The target was a DUF4287 domain-containing protein from the FCB group.

Target sequence: MDPLSMEKAMLNNMFEKTGKNIEDWLVLINSCNFFKHGEIVKYLKTKYSLTHGYANLIARKYLANN

Starting antibody Fv, with its heavy chain (HC) and light chain (LC) each numbered sequentially: VH: EVKLVESGGGLVQPGGSLSLSCAASGFTFSEFHMTWVRQPPGKALEWLALIMDEDNGGTTEYSASVKGRFTISRDNSQSILYLQMNALRAEDSATYYCTRVDMEKNTSAYWGQGTTLTVSS VL: DIQMTQSPASLSVSVGETVTITCRATKNIRSFLAWYQQKQGRSPQLLVYAADKLVDGVPSRFSGSGSGTQFSLRINSLQSEDFGNYYCQHSYRYPRTFGGGTKLEIK

Co-folded model of the target and the binder:
């Protein structure tokens, strides 16, 4: 499966796997004062117990749009 | 039940100082960002300051209108939010609200009833 | 800092009418915008967050829309309890400035 198809599948499954869709995660992360990818990933994995794959995807989407 | 109660308002002369406090109950205080918002009589809401939760390092942000004069702080063991106000001016006269940020909404979902400050000669 | 321009400043309308309040940002704030209602002598209450997400318990006659720099709050079939002041606030960056407010009065 190519990277774009894998990302699409993760976005489609995000609510089931994490409890929130991508838009809801972006709102939550925006309440924090993070500017670096590693900070966001660490926060999501530590506080919300996300897998590295989902934490990484959320961090990428947040920083690309901000 | 989430409850926020502001206190410490009153009458102060220009150039004076005053400290406001906000007693919080019904939630784990250290887990939430807290803010101060003010409203002069008959005027719009004005966002003033934020202090972040413990997991975000308790960092602070200020509006330009109060930066350098006001200091937001918190005592997580007592569940109290503070606003130290120095060099007060007539335009600081307002009702001051304590708010709790709902991080999942990234906004002030809970507000106290407010405490009123009047800065007058 | 990002400034929010809210219009109209006031409206006088009858129960049962539909109104739209608008809010404009000086910079692209994506969808990071909230709407609050404040009744006379009361603290503000959150109605909408993230531009179009209704807080649980808020009547479905309220709806938010917009993105980027232009946002609206629509209130269908106004009820007597809907009169009061309405404020937008961006939640994109700090400081999180409010709009100037809209006073909604009964005609």
């Amino acid at each position: 499966m190519d990277p774009l198809s894998m990302e699409k599948a993760m976005l489609n499954n995000m609510f089931e796997k994490t409890g929130k869709n991508i838009e809801d995660w972006l709102v939550l992360i925006n309440s924090c004062n993070f500017f670096k990818h590693g900070e966001i990933v660490k926060y999501l994995k530590t506080k919300y117990s996300l897998t590295h794959g989902y934490a990484n995807l959320i961090a990428r989407k947040y920083l690309a749009n901000n | 039940e989430v409850k926020l109660v502001e206190s410490g308002g009153g009458l102060v002369q220009p150039g004076g100082s005053l400290s406001l406090s906000c007693a919080a109950s019904g939630f784990t205080f250290s887990e939430f960002h807290m803010t101060w918002v003010r409203q002069p009589p008959g005027k719009a809401l004005e966002w003033l300051a934020l202090i972040m939760d413990e997991d975000n390092g308790g960092t602070t942000e200020y509006s330009a209108s109060v930066k350098g004069r006001f200091t937001i702080s918190r005592d997580n063991s007592q569940s109290i939010l503070y606003l130290q106000m120095n060099a007060l001016r007539a335009e600081d006269s307002a009702t001051y609200y304590c708010t709790r940020v709902d991080m999942e909404k990234n906004t002030s979902a809970y507000w106290g009833q407010g405490t009123t400050l009047t800065v007058s000669s | 800092d990002i400034q929010m321009t809210q219009s109209p400043a006031s409206l006088s309308v009858s129960v049962g009418e539909t109104v739209t309040i608008t809010c404009r940002a000086t910079k692209n704030i994506r969808s990071f915008l909230a709407w609050y209602q404040q009744k006379q002598g009361r603290s503000p209450q959150l109605l909408v967050y993230a531009a179009d997400k209704l807080v649980d318990g808020v009547p479905s006659r309220f709806s938010g829309s917009g993105s980027g720099t232009q946002f609206s709050l629509r209130i269908n079939s106004l009820q007597s309890e809907d009169f009061g002041n309405y404020y937008c606030q961006h939640s994109y960056r700090y400081p999180r400035t409010f709009g100037g407010g809209t006073k909604l009065e009964i005609k």

All structures and shifts in binding described here were computed predictions, and none was checked by measurement.

## Trial 1: HC Met52

Predicted affinity after HC p.Met52Val stood below that of the starting design, which remained the baseline. In CDR-H2, the methionine had rested against target Asn33, whereas valine made no lasting contact, probably because it was too short to reach. New contacts appeared elsewhere, but HC Asp53 lost its salt bridge to target Lys47.

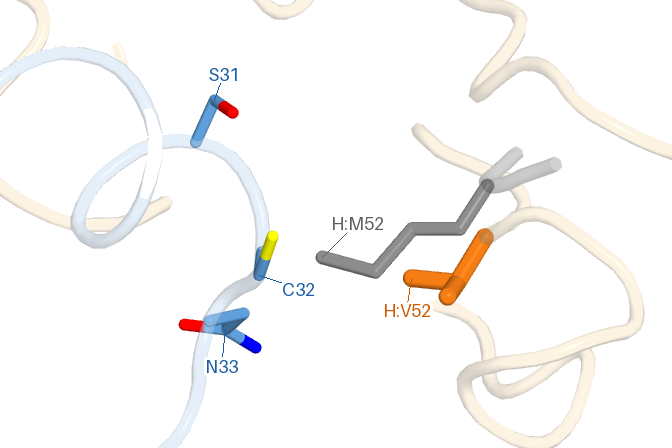
HC p.Met52Val, with the old side chain in gray, the new one in orange, and target Ser31, Cys32 and Asn33 in blue. Dashes in these pictures mark polar contacts in a single prediction; only those that persist from model to model count as bonds in the text.

## Trial 2: HC Asn56

With HC p.Asn56His applied, modelled binding was enhanced. The CDR-H2 asparagine had touched only target Cys32, while histidine also lay against target Phe34 and Tyr43. Its flat ring probably suited these aromatic neighbours better than a small amide. HC Met103 also gained contact with target Leu28, and new hydrogen bonds reached the target backbone, although the HC Asp53 salt bridge was lost. This design became the baseline.

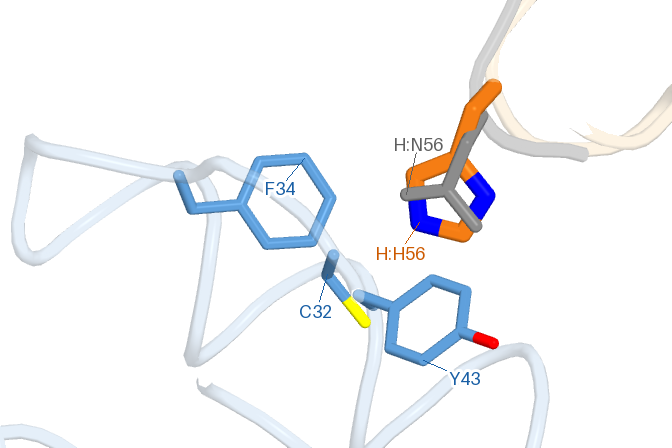
HC p.Asn56His beside target Cys32, Phe34 and Tyr43.

## Trial 3: LC Arg93

Due to LC p.Arg93Tyr, the predicted interaction was severely undermined. The CDR-L3 arginine had lain against target Phe35 and hydrogen-bonded to target Asn66, and tyrosine kept neither contact. A long, flexible side chain with a polar tip could apparently serve both partners where a rigid ring could not. The change was discarded.

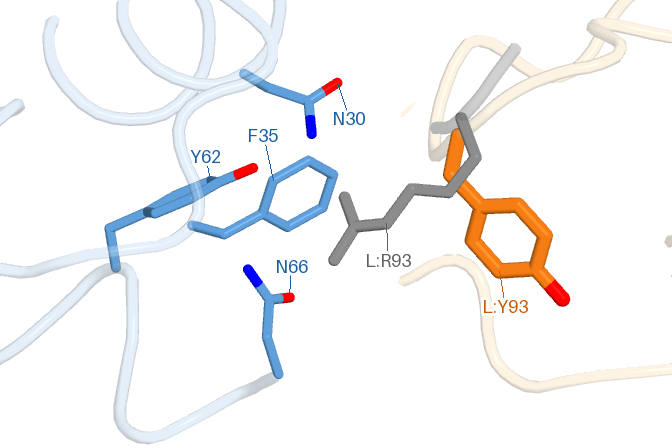
LC p.Arg93Tyr with target Asn30, Phe35, Tyr62 and Asn66.

## Trial 4: HC Asn106

The HC p.Asn106Phe change seemed to hurt predicted binding badly, and it was not kept. In CDR-H3, the asparagine had nestled against target Val27, Asn30 and Ser31, hydrogen-bonding to that Asn30 and to the Ser31 backbone. The variant could not be placed reliably on the target, so its contacts were unknown. A bulky, nonpolar ring plausibly fitted this polar site poorly.

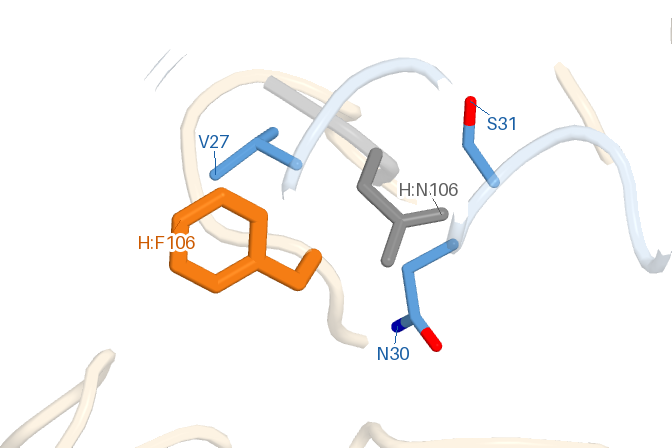
HC p.Asn106Phe with target Val27, Asn30 and Ser31.

## Trial 5: LC Asp52

Computed affinity after LC p.Asp52Tyr stood about level with that of the baseline. The CDR-L2 aspartate had placed a negative charge near target Glu23. Tyrosine instead leaned on that glutamate and hydrogen-bonded to it, while LC Lys53 gained a salt bridge to target Asp24. These favorable-looking contacts did not explain the lack of gain, and the baseline was retained.

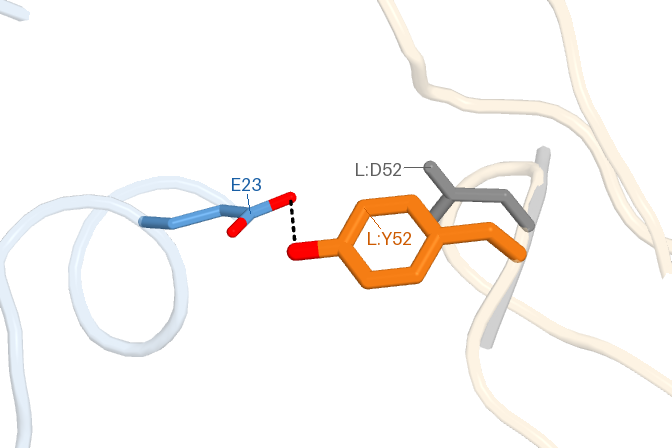
LC p.Asp52Tyr beside target Glu23.

## Trial 6: HC Asp55 and LC Arg96

With HC p.Asp55Glu + LC p.Arg96Gln applied, predicted binding was roughly maintained. In CDR-H2, the longer glutamate preserved the salt bridge to target Lys47 and added packing against it. In CDR-L3, glutamine gave up the arginine's hydrogen bond to the backbone of target Asn30, and some CDR-H3 contacts also fell away. Gains and losses may have cancelled, but neither change was tested alone or carried forward.

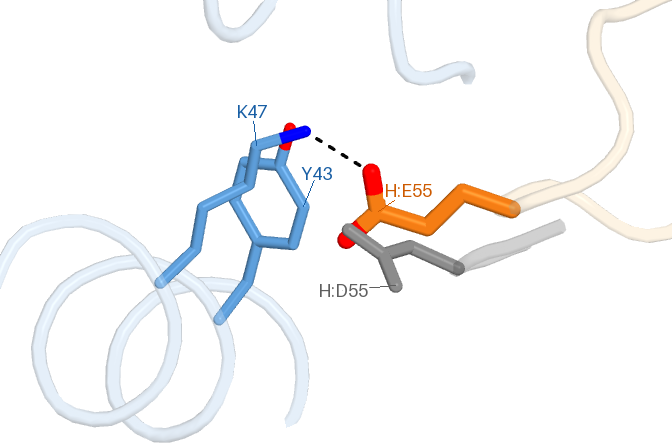
HC p.Asp55Glu with target Tyr43 and Lys47.

## Trial 7: LC Tyr92

Due to LC p.Tyr92Ser, the modelled interaction was weakened, and the baseline stood. This CDR-L3 position still bonded to target Asn30 through its backbone, but serine lacked the tyrosine's hydrogen bond to target Asn66. Neighbouring LC Arg93 also came away from target Phe35, suggesting that the ring had helped to position the loop.

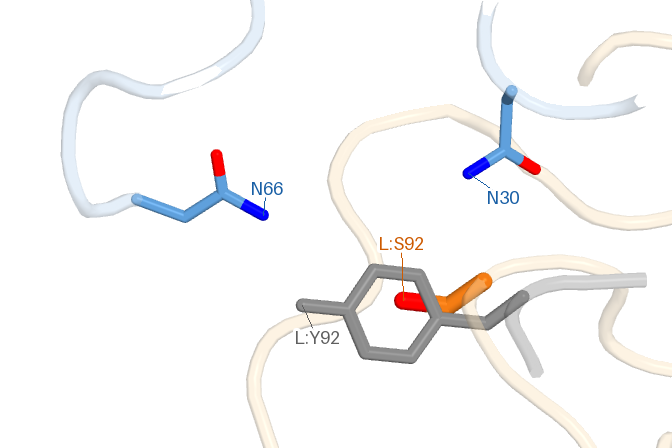
LC p.Tyr92Ser with target Asn30 and Asn66.

## Trial 8: LC Tyr92

The LC p.Tyr92Ile change seemed to hurt computed affinity greatly, and it was set aside. Like serine, isoleucine kept the backbone bond to target Asn30 but lost the bond to target Asn66, and LC Arg93 again left target Phe35. LC Arg30 also lost its hydrogen bond to the backbone of target Tyr62. Hydrophobic bulk was apparently no substitute for a hydroxyl-bearing ring.

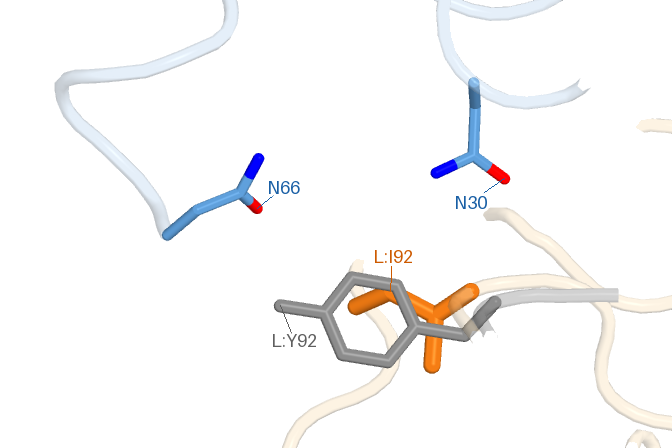
LC p.Tyr92Ile beside target Asn30 and Asn66.

## Trial 9: HC Glu104 and LC Phe32

Expected affinity after HC p.Glu104Trp + LC p.Phe32Met stood below that of the baseline. In CDR-H3, tryptophan spread across target Lys20, Asp24, Trp25, Leu28 and Tyr48, but forfeited the glutamate's salt bridge to that lysine. In CDR-L1, phenylalanine had covered target Leu26, Val27 and Asn30, of which methionine reached only the last. The broad new contact apparently failed to offset the losses, though either change could have been responsible. Both were dropped.

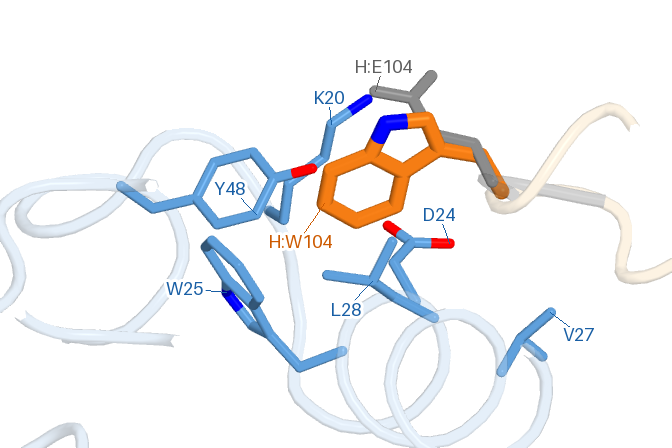
HC p.Glu104Trp with target Lys20, Asp24, Trp25, Val27, Leu28 and Tyr48.

## Trial 10: LC Arg93 and Tyr94

With LC p.Arg93Gln + LC p.Tyr94Asp applied, predicted binding was sharply reduced. Glutamine held neither of the arginine's partners, target Phe35 and Asn66, and aspartate only grazed target Asn33, where tyrosine had rested. HC Asn106 lost packing too. Shortening two adjacent side chains probably loosened the grip of CDR-L3, and the pair was not kept.

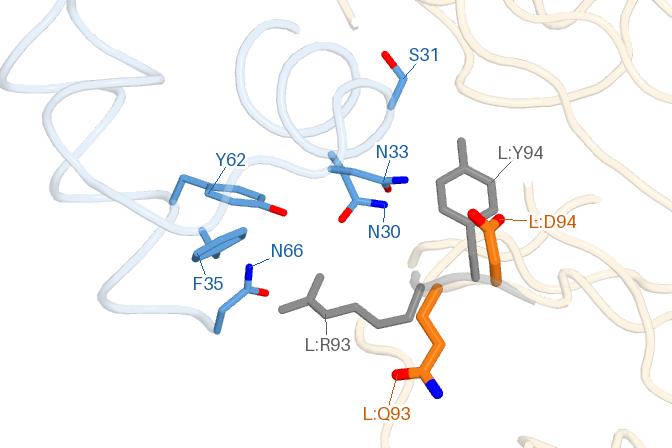
LC p.Arg93Gln + LC p.Tyr94Asp with target residues including Asn33, Phe35 and Asn66.

## Trial 11: LC Arg30 and Tyr94

Due to LC p.Arg30Phe + LC p.Tyr94Ile, the computed interaction was strongly undermined. In CDR-L1, phenylalanine still touched target Asn65 but could not reproduce the arginine's hydrogen bonds to the backbone of target Tyr62 and Asn65. Isoleucine retained little of the tyrosine's contact with target Asn33. Either loss might have driven the result, and the baseline stayed as it was.

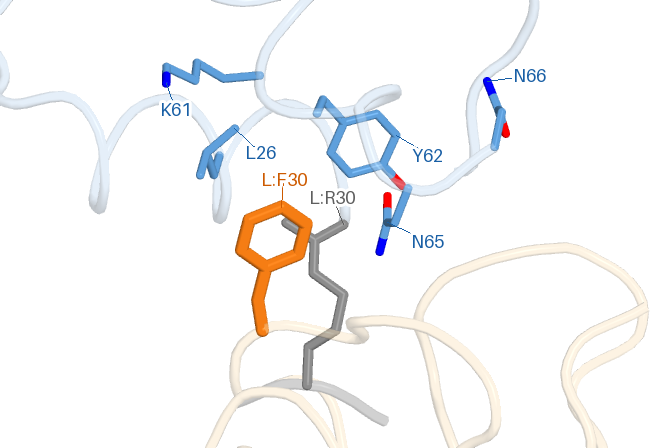
LC p.Arg30Phe with target Leu26, Lys61, Tyr62, Asn65 and Asn66.

## Trial 12: HC Asn106 and LC Arg93

The HC p.Asn106Tyr + LC p.Arg93Ser pair seemed to hurt predicted binding severely and was rejected. It replaced both the asparagine that met target Val27, Asn30 and Ser31 and the arginine that met target Phe35 and Asn66. No dependable model of the complex emerged, so new contacts could not be read. Other substitutions at each position had already fared poorly alone, so both may have contributed.

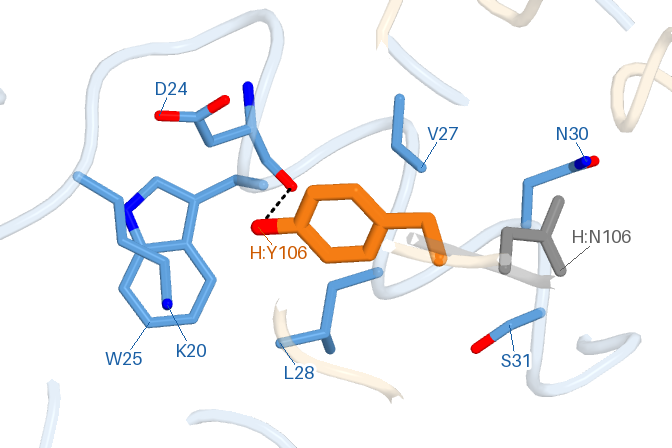
HC p.Asn106Tyr with target residues including Val27, Asn30 and Ser31.

## Trial 13: LC Tyr92

Modelled affinity after LC p.Tyr92Leu stood below that of the baseline, so tyrosine stayed. As with serine and isoleucine, the backbone bond to target Asn30 survived, while the bond to target Asn66 and the contact between LC Arg93 and target Phe35 disappeared. This shared pattern suggested that tyrosine supported its neighbour as well as touching the target. The contacts did not clearly explain why isoleucine cost the most.

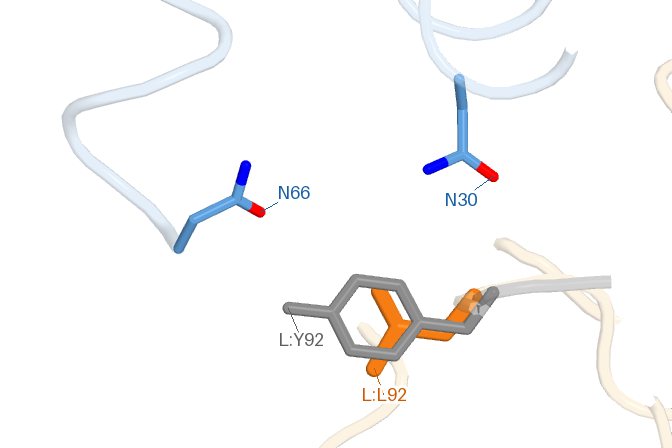
LC p.Tyr92Leu with target Asn30 and Asn66.

## Trial 14: LC Arg30 and Asp52

With LC p.Arg30Asn + LC p.Asp52Asn applied, predicted binding was enhanced. The new LC Asn30 kept the arginine's hydrogen bond to the backbone of target Asn65 and exchanged the one to target Tyr62 for one to target Asn66. LC Asn52 hardly met target Glu23 but removed the like charge beside it, and LC Lys53 gained a salt bridge to target Asp24.

In CDR-L3, LC Ser91 and Arg93 gained hydrogen bonds while LC Tyr92 lost its bond to target Asn66. Charge relief may have helped, but it had brought no gain with tyrosine in trial 5, so credit belonged only to the pair. Both changes joined HC His56 in the baseline.

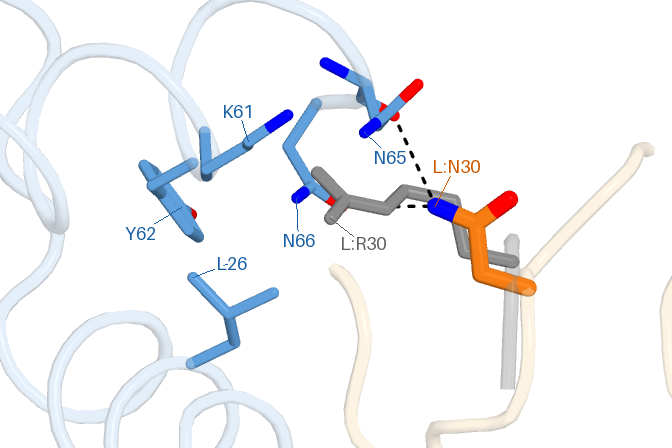
LC p.Arg30Asn with target Leu26, Lys61, Tyr62, Asn65 and Asn66.

## Trial 15: HC Val101

Due to HC p.Val101Phe, the modelled interaction was reinforced. The CDR-H3 valine had made no persistent contact, whereas phenylalanine reached target Ser31, probably filling unused space. Framework residue HC Glu61 also gained a hydrogen bond to target Asn33, although HC Glu104 and Asn106 each gave up some packing. The change entered the baseline.

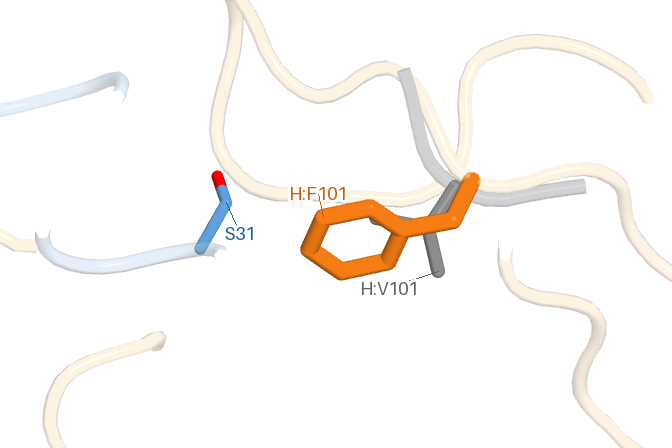
HC p.Val101Phe beside target Ser31.

## Trial 16: HC Asn106

The HC p.Asn106Met change seemed to hurt computed binding badly, and it was not adopted. In this baseline, asparagine had sat against target Val27 and Asn30 and hydrogen-bonded to both the backbone and side chain of target Ser31. Methionine, like the aromatic replacements, yielded no trustworthy bound structure. Since even a flexible side chain fared poorly, the site probably depended on the amide's small size, its hydrogen bonds, or both.

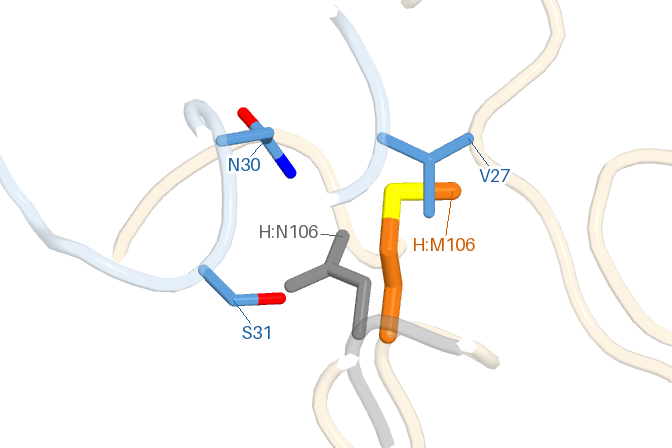
HC p.Asn106Met with target Val27, Asn30 and Ser31.

## The resulting design

The best design carried HC p.Asn56His + HC p.Val101Phe + LC p.Arg30Asn + LC p.Asp52Asn. Its predicted binding was far better than that of the starting antibody, and its interface was modelled with confidence.

Final sequence: VH: EVKLVESGGGLVQPGGSLSLSCAASGFTFSEFHMTWVRQPPGKALEWLALIMDEDHGGTTEYSASVKGRFTISRDNSQSILYLQMNALRAEDSATYYCTRFDMEKNTSAYWGQGTTLTVSS VL: DIQMTQSPASLSVSVGETVTITCRATKNINSFLAWYQQKQGRSPQLLVYAANKLVDGVPSRFSGSGSGTQFSLRINSLQSEDFGNYYCQHSYRYPRTFGGGTKLEIK

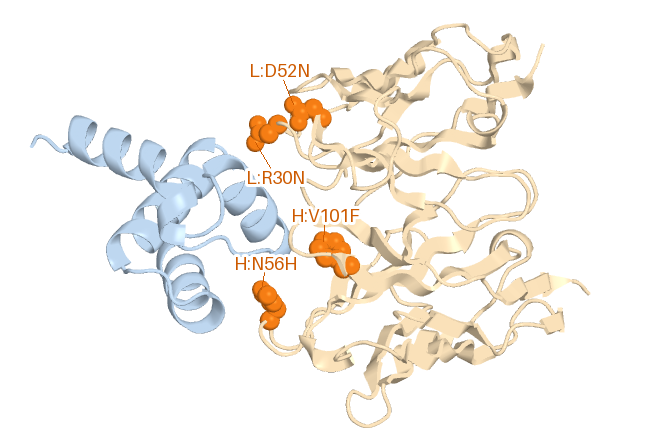
The whole final complex, with the target in pale blue, the binder in pale orange and the side chains that differ from the start as orange spheres.

## What the predictions favored

The modelled interface centred on target Asn30 and Ser31, which drew hydrogen bonds from both antibody chains. Here the predictions favored a compact, polar asparagine at HC 106, with a phenylalanine at HC 101 adding packing. In CDR-H2, they favored histidine at HC 56 against target Cys32, Phe34 and Tyr43, and the reach of methionine at HC 52.

On the light chain, the preferred CDR-L3 kept LC Tyr92 and Arg93 facing target Asn66 and Phe35. LC Phe32 and Tyr94 also looked worth keeping, though each was replaced only alongside another change. Asparagines at LC 30 and 52 were favored together, offering hydrogen bonds to the end of the target chain and a neutral group near target Glu23. Complementary charges completed the interface, with HC Asp55 and Glu104 facing target Lys47 and Lys20, and LC Lys53 facing target Glu23 and Asp24.

The predictions argued against larger, more hydrophobic residues at HC 106, shortening HC Met52, and replacing LC Tyr92 or Arg93. Extra contacts alone did not ensure a gain: new rings helped at HC 56 and 101, where they added packing and the old side chain had no hydrogen bond or salt bridge to the target to lose.